User: How can a small helical binder cover a long, greasy surface that is edged with charges and runs from helices into loops? The target is LOB domain-containing protein 32 from Arabidopsis thaliana.

Target sequence: MASNRCAVCKILNETCAPMCIYAPHFPSNDASFKVIIQIFGAVNVCNILDNLEFPEQREIAANCLRYAAEARIRNPISGCHDMILQYKNILNNVEQDIESAVNELGTYVGHDQVPKFYDLPMPDDFLMTPVSLDSFIAKIKSLNEVQKNQLMQLPTAADNAPMIMNSIFGKMEDKNLKDGHRADGASTSAGK

Starting minibinder: DSILDILEKIAEKQSERYVKVLKEKAPDNEEVKERKKKLERRNRKLMRKMVLREMVKFILEMPDGENAPLSSEDKVAIMGFLVKRFGKD

Folding the sequences together gives this model.
């Protein structure tokens, strides 16, 4: 009886009720639950689940808690800072490679003959035009807390980057549809 | 068309412009021939790297704080995706 308690009741040192609201979402072998309570606290987790009426809501909440806990363990505050520094270094390497390629081309054609990136006409009124750039910036700035929380429900950031990008920058024909809900059945273009 | 598809089309068109300048204006001799082929391949990838640079730079320069459009975790995810799609061979 006690050895088959769900993970929540095990931590509470109680037996599962016949219709335990926690058991479907945190079974006795749930590997993530200890991490979840380490970060959020067992009382807070129980309060969240207790205030949800339907099993579907509780399953969504449990998955959000798993994702948030895994994200914090995998990338603590210093870990995200270190990752951002790594991308700044990648940016510097890309800038140096661009400069090297442009300079090499210039030795063959004359440096004044090398096209400038922003001097080129953009196909289909995109990127580097004021309208396209403004639309892109407006899309980024239009994200709200609901959209951010939905992104936190996804697996690790590296594995879900395509889905995140489609949710934020996806089909331009779906403008203003991404105000905090997932796209209509559409997911990322390619996950790994 | 997604914004990512449009960015790739722009990268391809601008890469072709750099390749065209190389083909039209570089010296046409045997000593340069193999280096032009290598430079052509490099120039075809150049605009993908320029798109990557602008996108990553834009994300890194976004304001931080409580009302920031993207959290640090979101920034890491998006930059990782961009590097994978536009930056690596």
């Amino acid at each position: 009886m006690a050895s088959n308690r769900c993970a929540v009741c095990k931590i509470l040192n109680e037996t599962c009720a016949p219709m335990c609201i926690y058991a479907p979402h945190f079974p006795s072998n749930d590997a993530s639950f200890k991490v979840i309570i380490q970060i959020f606290g067992a009382v807070n987790v129980c309060n969240i689940l207790d205030n949800l009426e339907f099993p579907e809501q509780r399953e969504i909440a449990a998955n959000c808690l798993r994702y948030a806990a895994e994200a914090r363990i995998r990338n603590p505050i210093s870990g995200c800072h270190d990752m951002i520094l790594q991308y700044k270094n990648i940016l510097n390497n890309v800038e140096q490679d661009i400069e090297s390629a442009v300079n090499e081309l210039g030795t063959y054609v004359g440096h004044d003959q090398v096209p400038k990136f922003y001097d080129l006409p953009m196909p289909d009124d995109f990127l580097m035009t004021p309208v396209s750039l403004d639309s892109f910036i407006a899309k980024i700035k239009s994200l709200n807390e609901v959209q951010k929380n939905q992104l936190m429900q996804l697996p690790t950031a590296a594995d879900n980057a395509p889905m995140i990008m489609n949710s934020i920058f996806g089909k331009m024909e779906d403008k203003n549809l991404k105000d905090g809900h997932r796209a209509d059945g559409a997911s990322t273009s390619a996950g790994k | 068309d997604s914004i990512l598809d449009i960015l790739e089309k722009i990268a391809e068109k601008q890469s072709e412009r750099y390749v065209k300048v190389l083909k039209e204006k570089a010296p046409d001799n045997e000593e340069v021939k193999e280096r032009k082929k290598k430079l052509e391949r490099r120039n075809r990838k150049l605009m993908r790297k320029m798109v990557l640079r602008e996108m990553v730079k834009f994300i890194l320069e976004m304001p931080d704080g409580e009302n920031a459009p993207l959290s640090s975790e979101d920034k890491v995810a998006i930059m990782g995706f961009l590097v994978k799609r536009f930056g690596k061979d």

Expert: It has to bury nonpolar side chains while leaving charged groups a partner or access to water. Every structure and binding effect discussed here is computed, not measured. Each mutant is compared with the parent, the best design so far.

User: What does K49→R do in the binder's second helix?

Expert: It is predicted to be damaging. Binder K49 forms a salt bridge with target D97 and lies against target I98. Arginine keeps the charge, so its broader tip may be the problem, but its placement is too uncertain to tell.

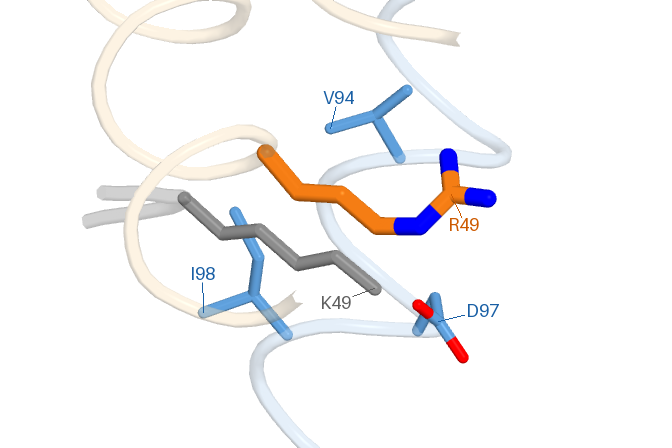
K49→R is shown with the old side chain gray, the new one orange, and target V94, D97 and I98 blue. Each close-up shows one of several predicted models, with close polar atoms joined by dashes; the text counts only contacts that most of the models share.

User: What about M79→A with F81→I in the third helix?

Expert: The pair is predicted to be tolerated, leaving the parent in place. Alanine retains methionine's contact with target Y87, while isoleucine keeps target M165 and adds F169 as the binder shifts. Neither larger side chain appears essential.

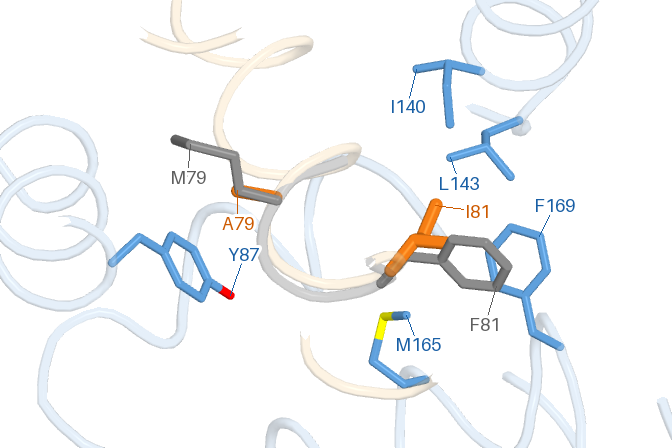
M79→A and F81→I appear with target Y87, M165 and F169, the old binder overlaid on the new pose.

User: And F81→I with the first-helix swaps I6→V and K25→N?

Expert: This mutant ranks about level with the parent. Beforehand, binder I6 has no steady partner, F81 meets target M165, and binder K25 touches target V109 and hydrogen-bonds to Q113. The new side chains cannot be placed reliably, so contacts offer no explanation.

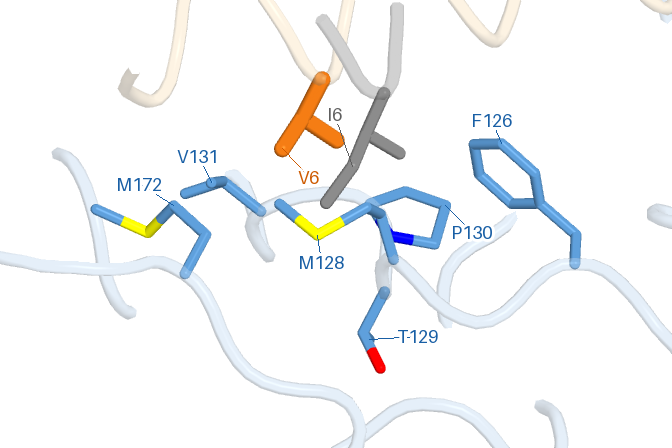
I6→V is shown with target F126, M128 and P130.

User: How do R17→I, L70→F and S72→Y fare?

Expert: Predicted affinity is essentially unchanged. In the parent, first-helix R17 touches target L120, third-helix S72 touches target C80, and the binder's loop residue L70 has no regular partner. Whether the added aromatic rings reach the target is unresolved.

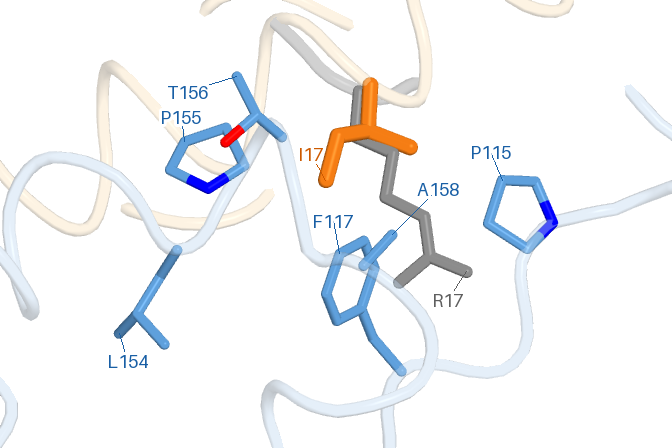
R17→I appears with target P115, F117 and L154, the old binder overlaid on the new pose.

User: What happens with K25→L and, in the third helix, E73→M?

Expert: Together they are expected to reduce affinity. Leucine cannot reproduce binder K25's hydrogen bond to target Q113, and methionine removes a charge beside target C80. The new geometry is uncertain, and neither swap can be blamed alone.

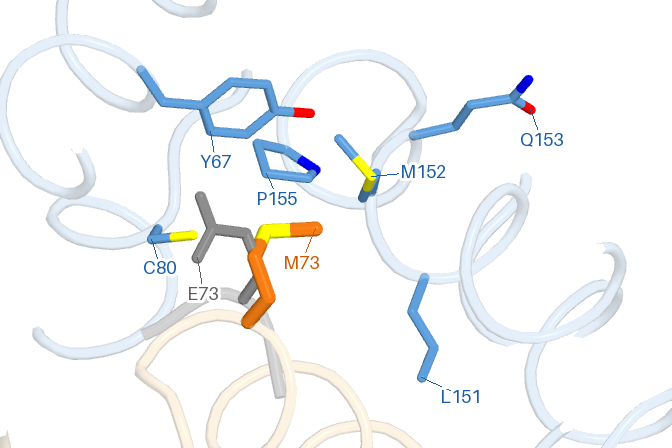
E73→M appears with target Y67, C80 and L151, the old binder overlaid on the new pose.

User: Suppose P27→W, in the loop after the first helix, accompanies V83→M in the third.

Expert: That combination is predicted to be tolerated. Tryptophan meets target Y108 as proline does, and methionine keeps target Y87 while reaching I90. The binder shifts, however, and its V32 leaves target Y108, so gains and losses may cancel.

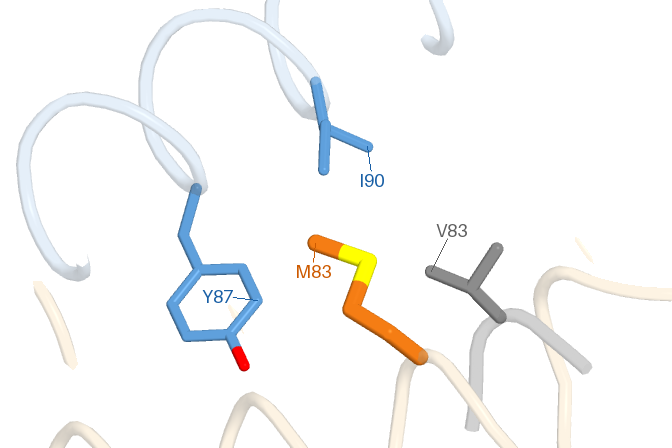
V83→M is shown with target Y87 and I90.

User: What of D1→M at the binder's tip, plus R35→K and E54→D in its second helix?

Expert: The ranking hardly moves. Binder M1 brushes the target, where D1 has no steady contact. Lysine stays against target Y108 without arginine's hydrogen bond. The shorter aspartate gives up target F117 and Y118, hydrogen-bonding to target S189 in a shifted pose, which may compensate.

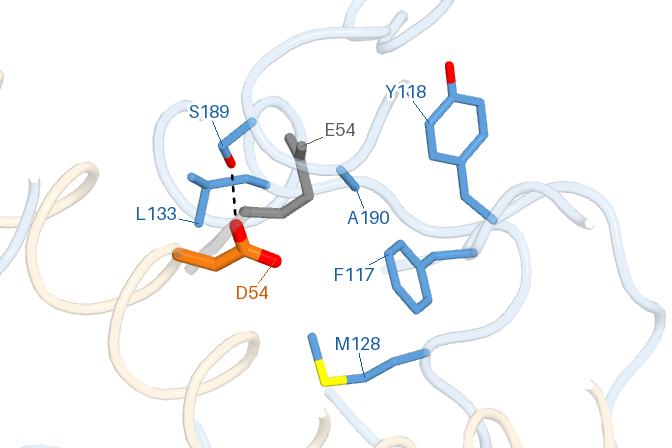
E54→D is shown with target F117, Y118 and S189.

User: How about I3→L and Q14→L in the first helix, with F58→K in the second?

Expert: This mutant ranks slightly lower. The original side chains meet target F136, L120, and the I137 and I140 pair, respectively. Putting a charge beside two isoleucines could be costly, but the swaps are not separated and the mutant's pose is unreliable.

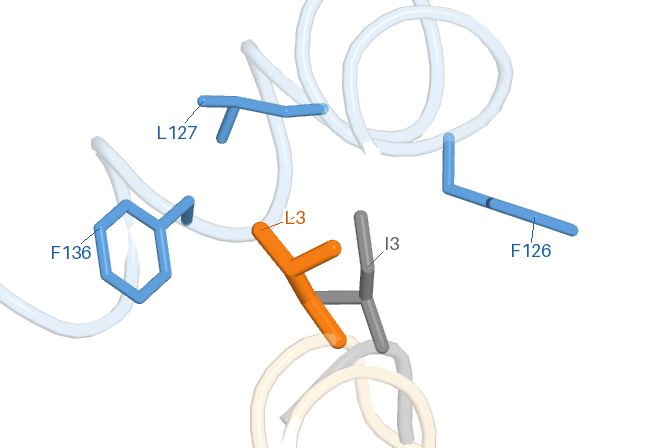
I3→L appears with target F126, L127 and F136, the old binder overlaid on the new pose.

User: And M50→L alone, in the second helix?

Expert: It is predicted to be tolerated, with no gain. Although the pose moves, leucine rests against target I98 and F117 just as methionine does. This nonpolar patch seems to accept either shape.

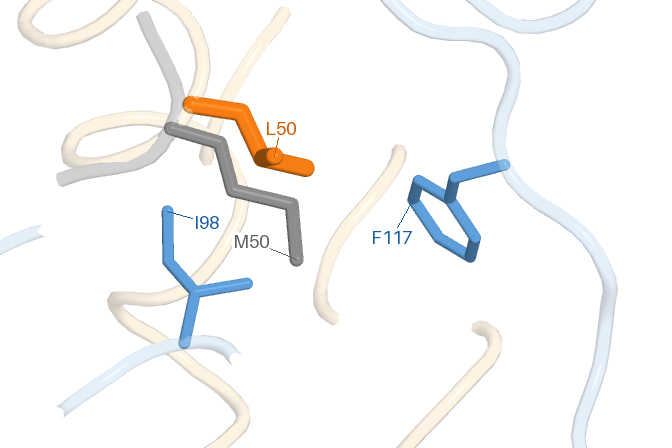
M50→L appears with target I98 and F117, the old binder overlaid on the new pose.

User: What do P27→Y, R35→V and R42→H do together?

Expert: They are predicted to be damaging. Binder P27 and R35 both contact target Y108, while second-helix R42 forms salt bridges with target D97 and E104 and a hydrogen bond with S100. Histidine, shorter and mostly neutral, would struggle to sustain that network. This is only a possible cause, given the accompanying swaps and an unsettled pose.

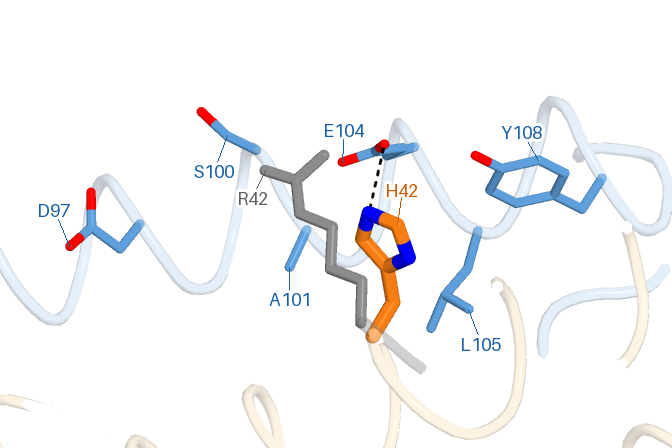
R42→H is shown with target D97, S100 and E104.

User: What about D74→Q in the third helix?

Expert: It is expected to enhance affinity, and this mutant becomes the parent. Aspartate only grazes target K148 and L151, whereas glutamine settles against target T156. The binder shifts, and its E73 gains a salt bridge with target R72. A longer, neutral side chain may let this helix seat better.

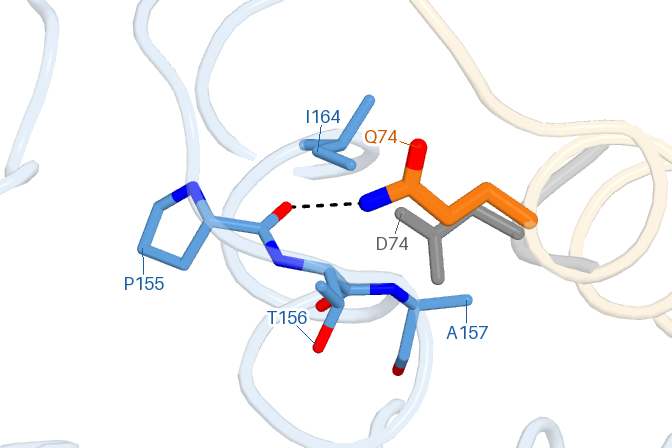
D74→Q appears with target P155, T156 and A157, the old binder overlaid on the new pose.

User: On that parent, what does K57→I do in the second helix?

Expert: It probably ranks lower, so lysine stays. Both side chains touch target L91, but the pose changes and binder R42 loses its hydrogen bond to the backbone of target D97. Any cost may therefore arise away from the swap.

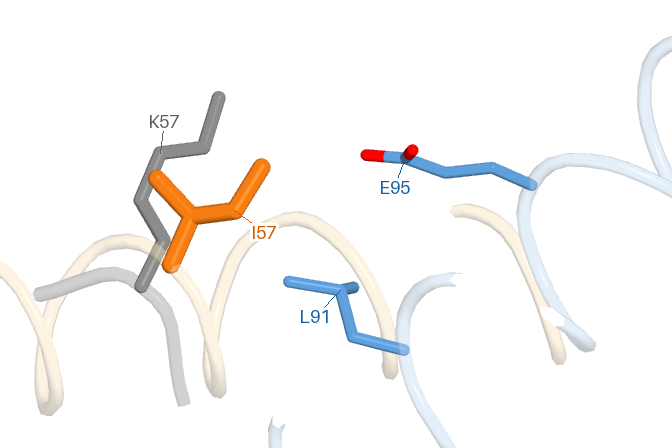
K57→I is shown with target L91 and E95.

User: And R42→K with M55→L, in the same helix?

Expert: These are predicted to be tolerated, and the parent stands. Lysine keeps only target A101, losing arginine's polar network, while leucine trades methionine's faint contacts with target F136 and I140 for F169. Either that contact compensates or the network matters less than it appears to.

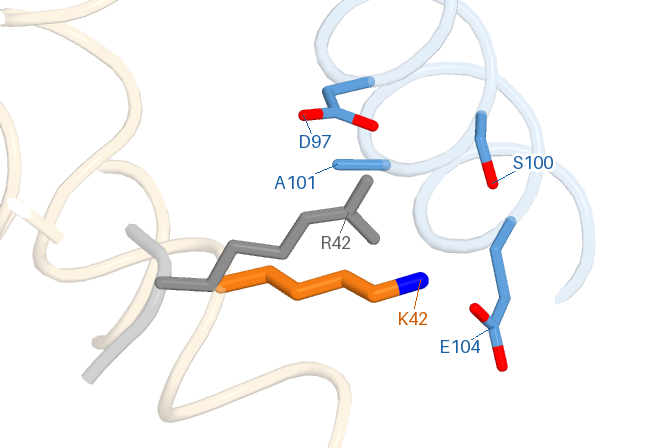
R42→K is shown with target D97, S100, A101 and E104.

User: How does D1→M fare alongside V56→L and M62→Q?

Expert: The mutant ranks higher, and all three swaps carry forward. Second-helix L56 sits against target L91, which valine only skims, suggesting a better nonpolar fit. Binder M1 gains light contact with target K171 and M172, while the binder's loop position 62 loses its faint touch on target L151. No swap earns the credit alone.

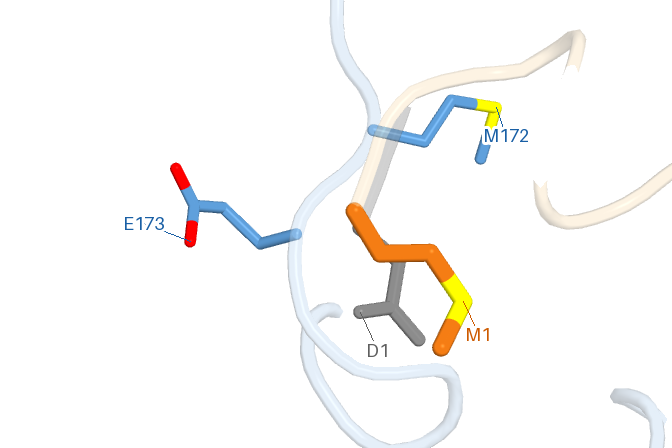
D1→M appears with target M172 and E173, the old binder overlaid on the new pose.

User: What about R35→K with M47→G, both in the second helix?

Expert: The pair is predicted to be advantageous and joins the parent. Binder R35, by now salt-bridged to target E104, gives way to a lysine lying against target Y108. Glycine loses methionine's contacts with target F117 and L120, but in the shifted pose binder Q14 reaches target F117 and binder R17 hydrogen-bonds to the backbone of target K116. Removing bulk may let that target loop settle against the first helix, though neither swap is isolated.

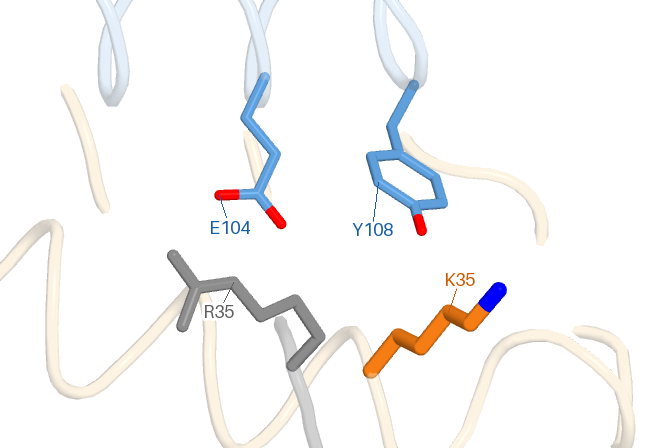
R35→K is shown with target E104 and Y108.

User: Which design ranks highest overall?

Expert: The one carrying D1→M, R35→K, M47→G, V56→L, M62→Q and D74→Q. It ranks far higher than the start, and its interface is modelled with moderate confidence.

Final sequence: MSILDILEKIAEKQSERYVKVLKEKAPDNEEVKEKKKKLERRNRKLGRKMVLREMLKFILEQPDGENAPLSSEQKVAIMGFLVKRFGKD

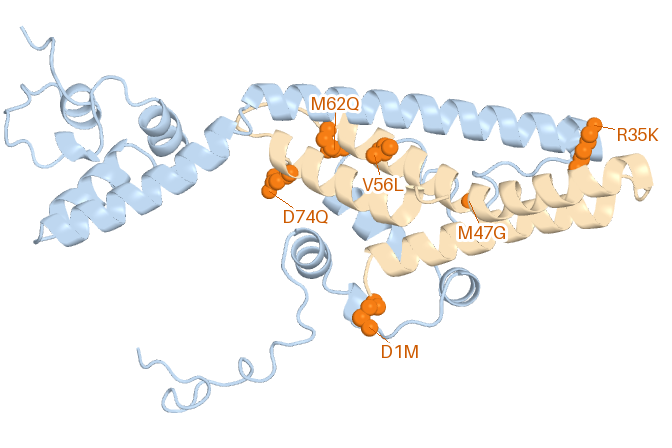
The final complex has the target pale blue, the binder pale orange, and side chains that differ from the start as orange spheres.

User: So what does this target want from a binder?

Expert: The predictions favor a nonpolar stripe along the target's long helix. Binder Y18, L22 and L39 cover target L105, binder L46 and M50 cover target I98, binder L56 and L60 cover target L91, and binder M79 and V83 meet target Y87. Leucine serves equally at binder position 50. Binder I10, Q14, M50 and E54 gather around target F117 in the following loop.

At the edges, the models pair binder R42, K49 and R53 with the target's acidic E95, D97 and E104, and binder E73 with target R72. On the binder, they prefer glutamine to aspartate at 74, and favor K35 with G47, and L56 with M1 and Q62, as sets.

They argue against arginine at binder position 49 and, less certainly, isoleucine at 57. The combinations to avoid are L25 with M73, Y27 with V35 and H42, and, more mildly, L3 with L14 and K58. Making the binder's charged rim greasier brings no predicted gain in these mutants.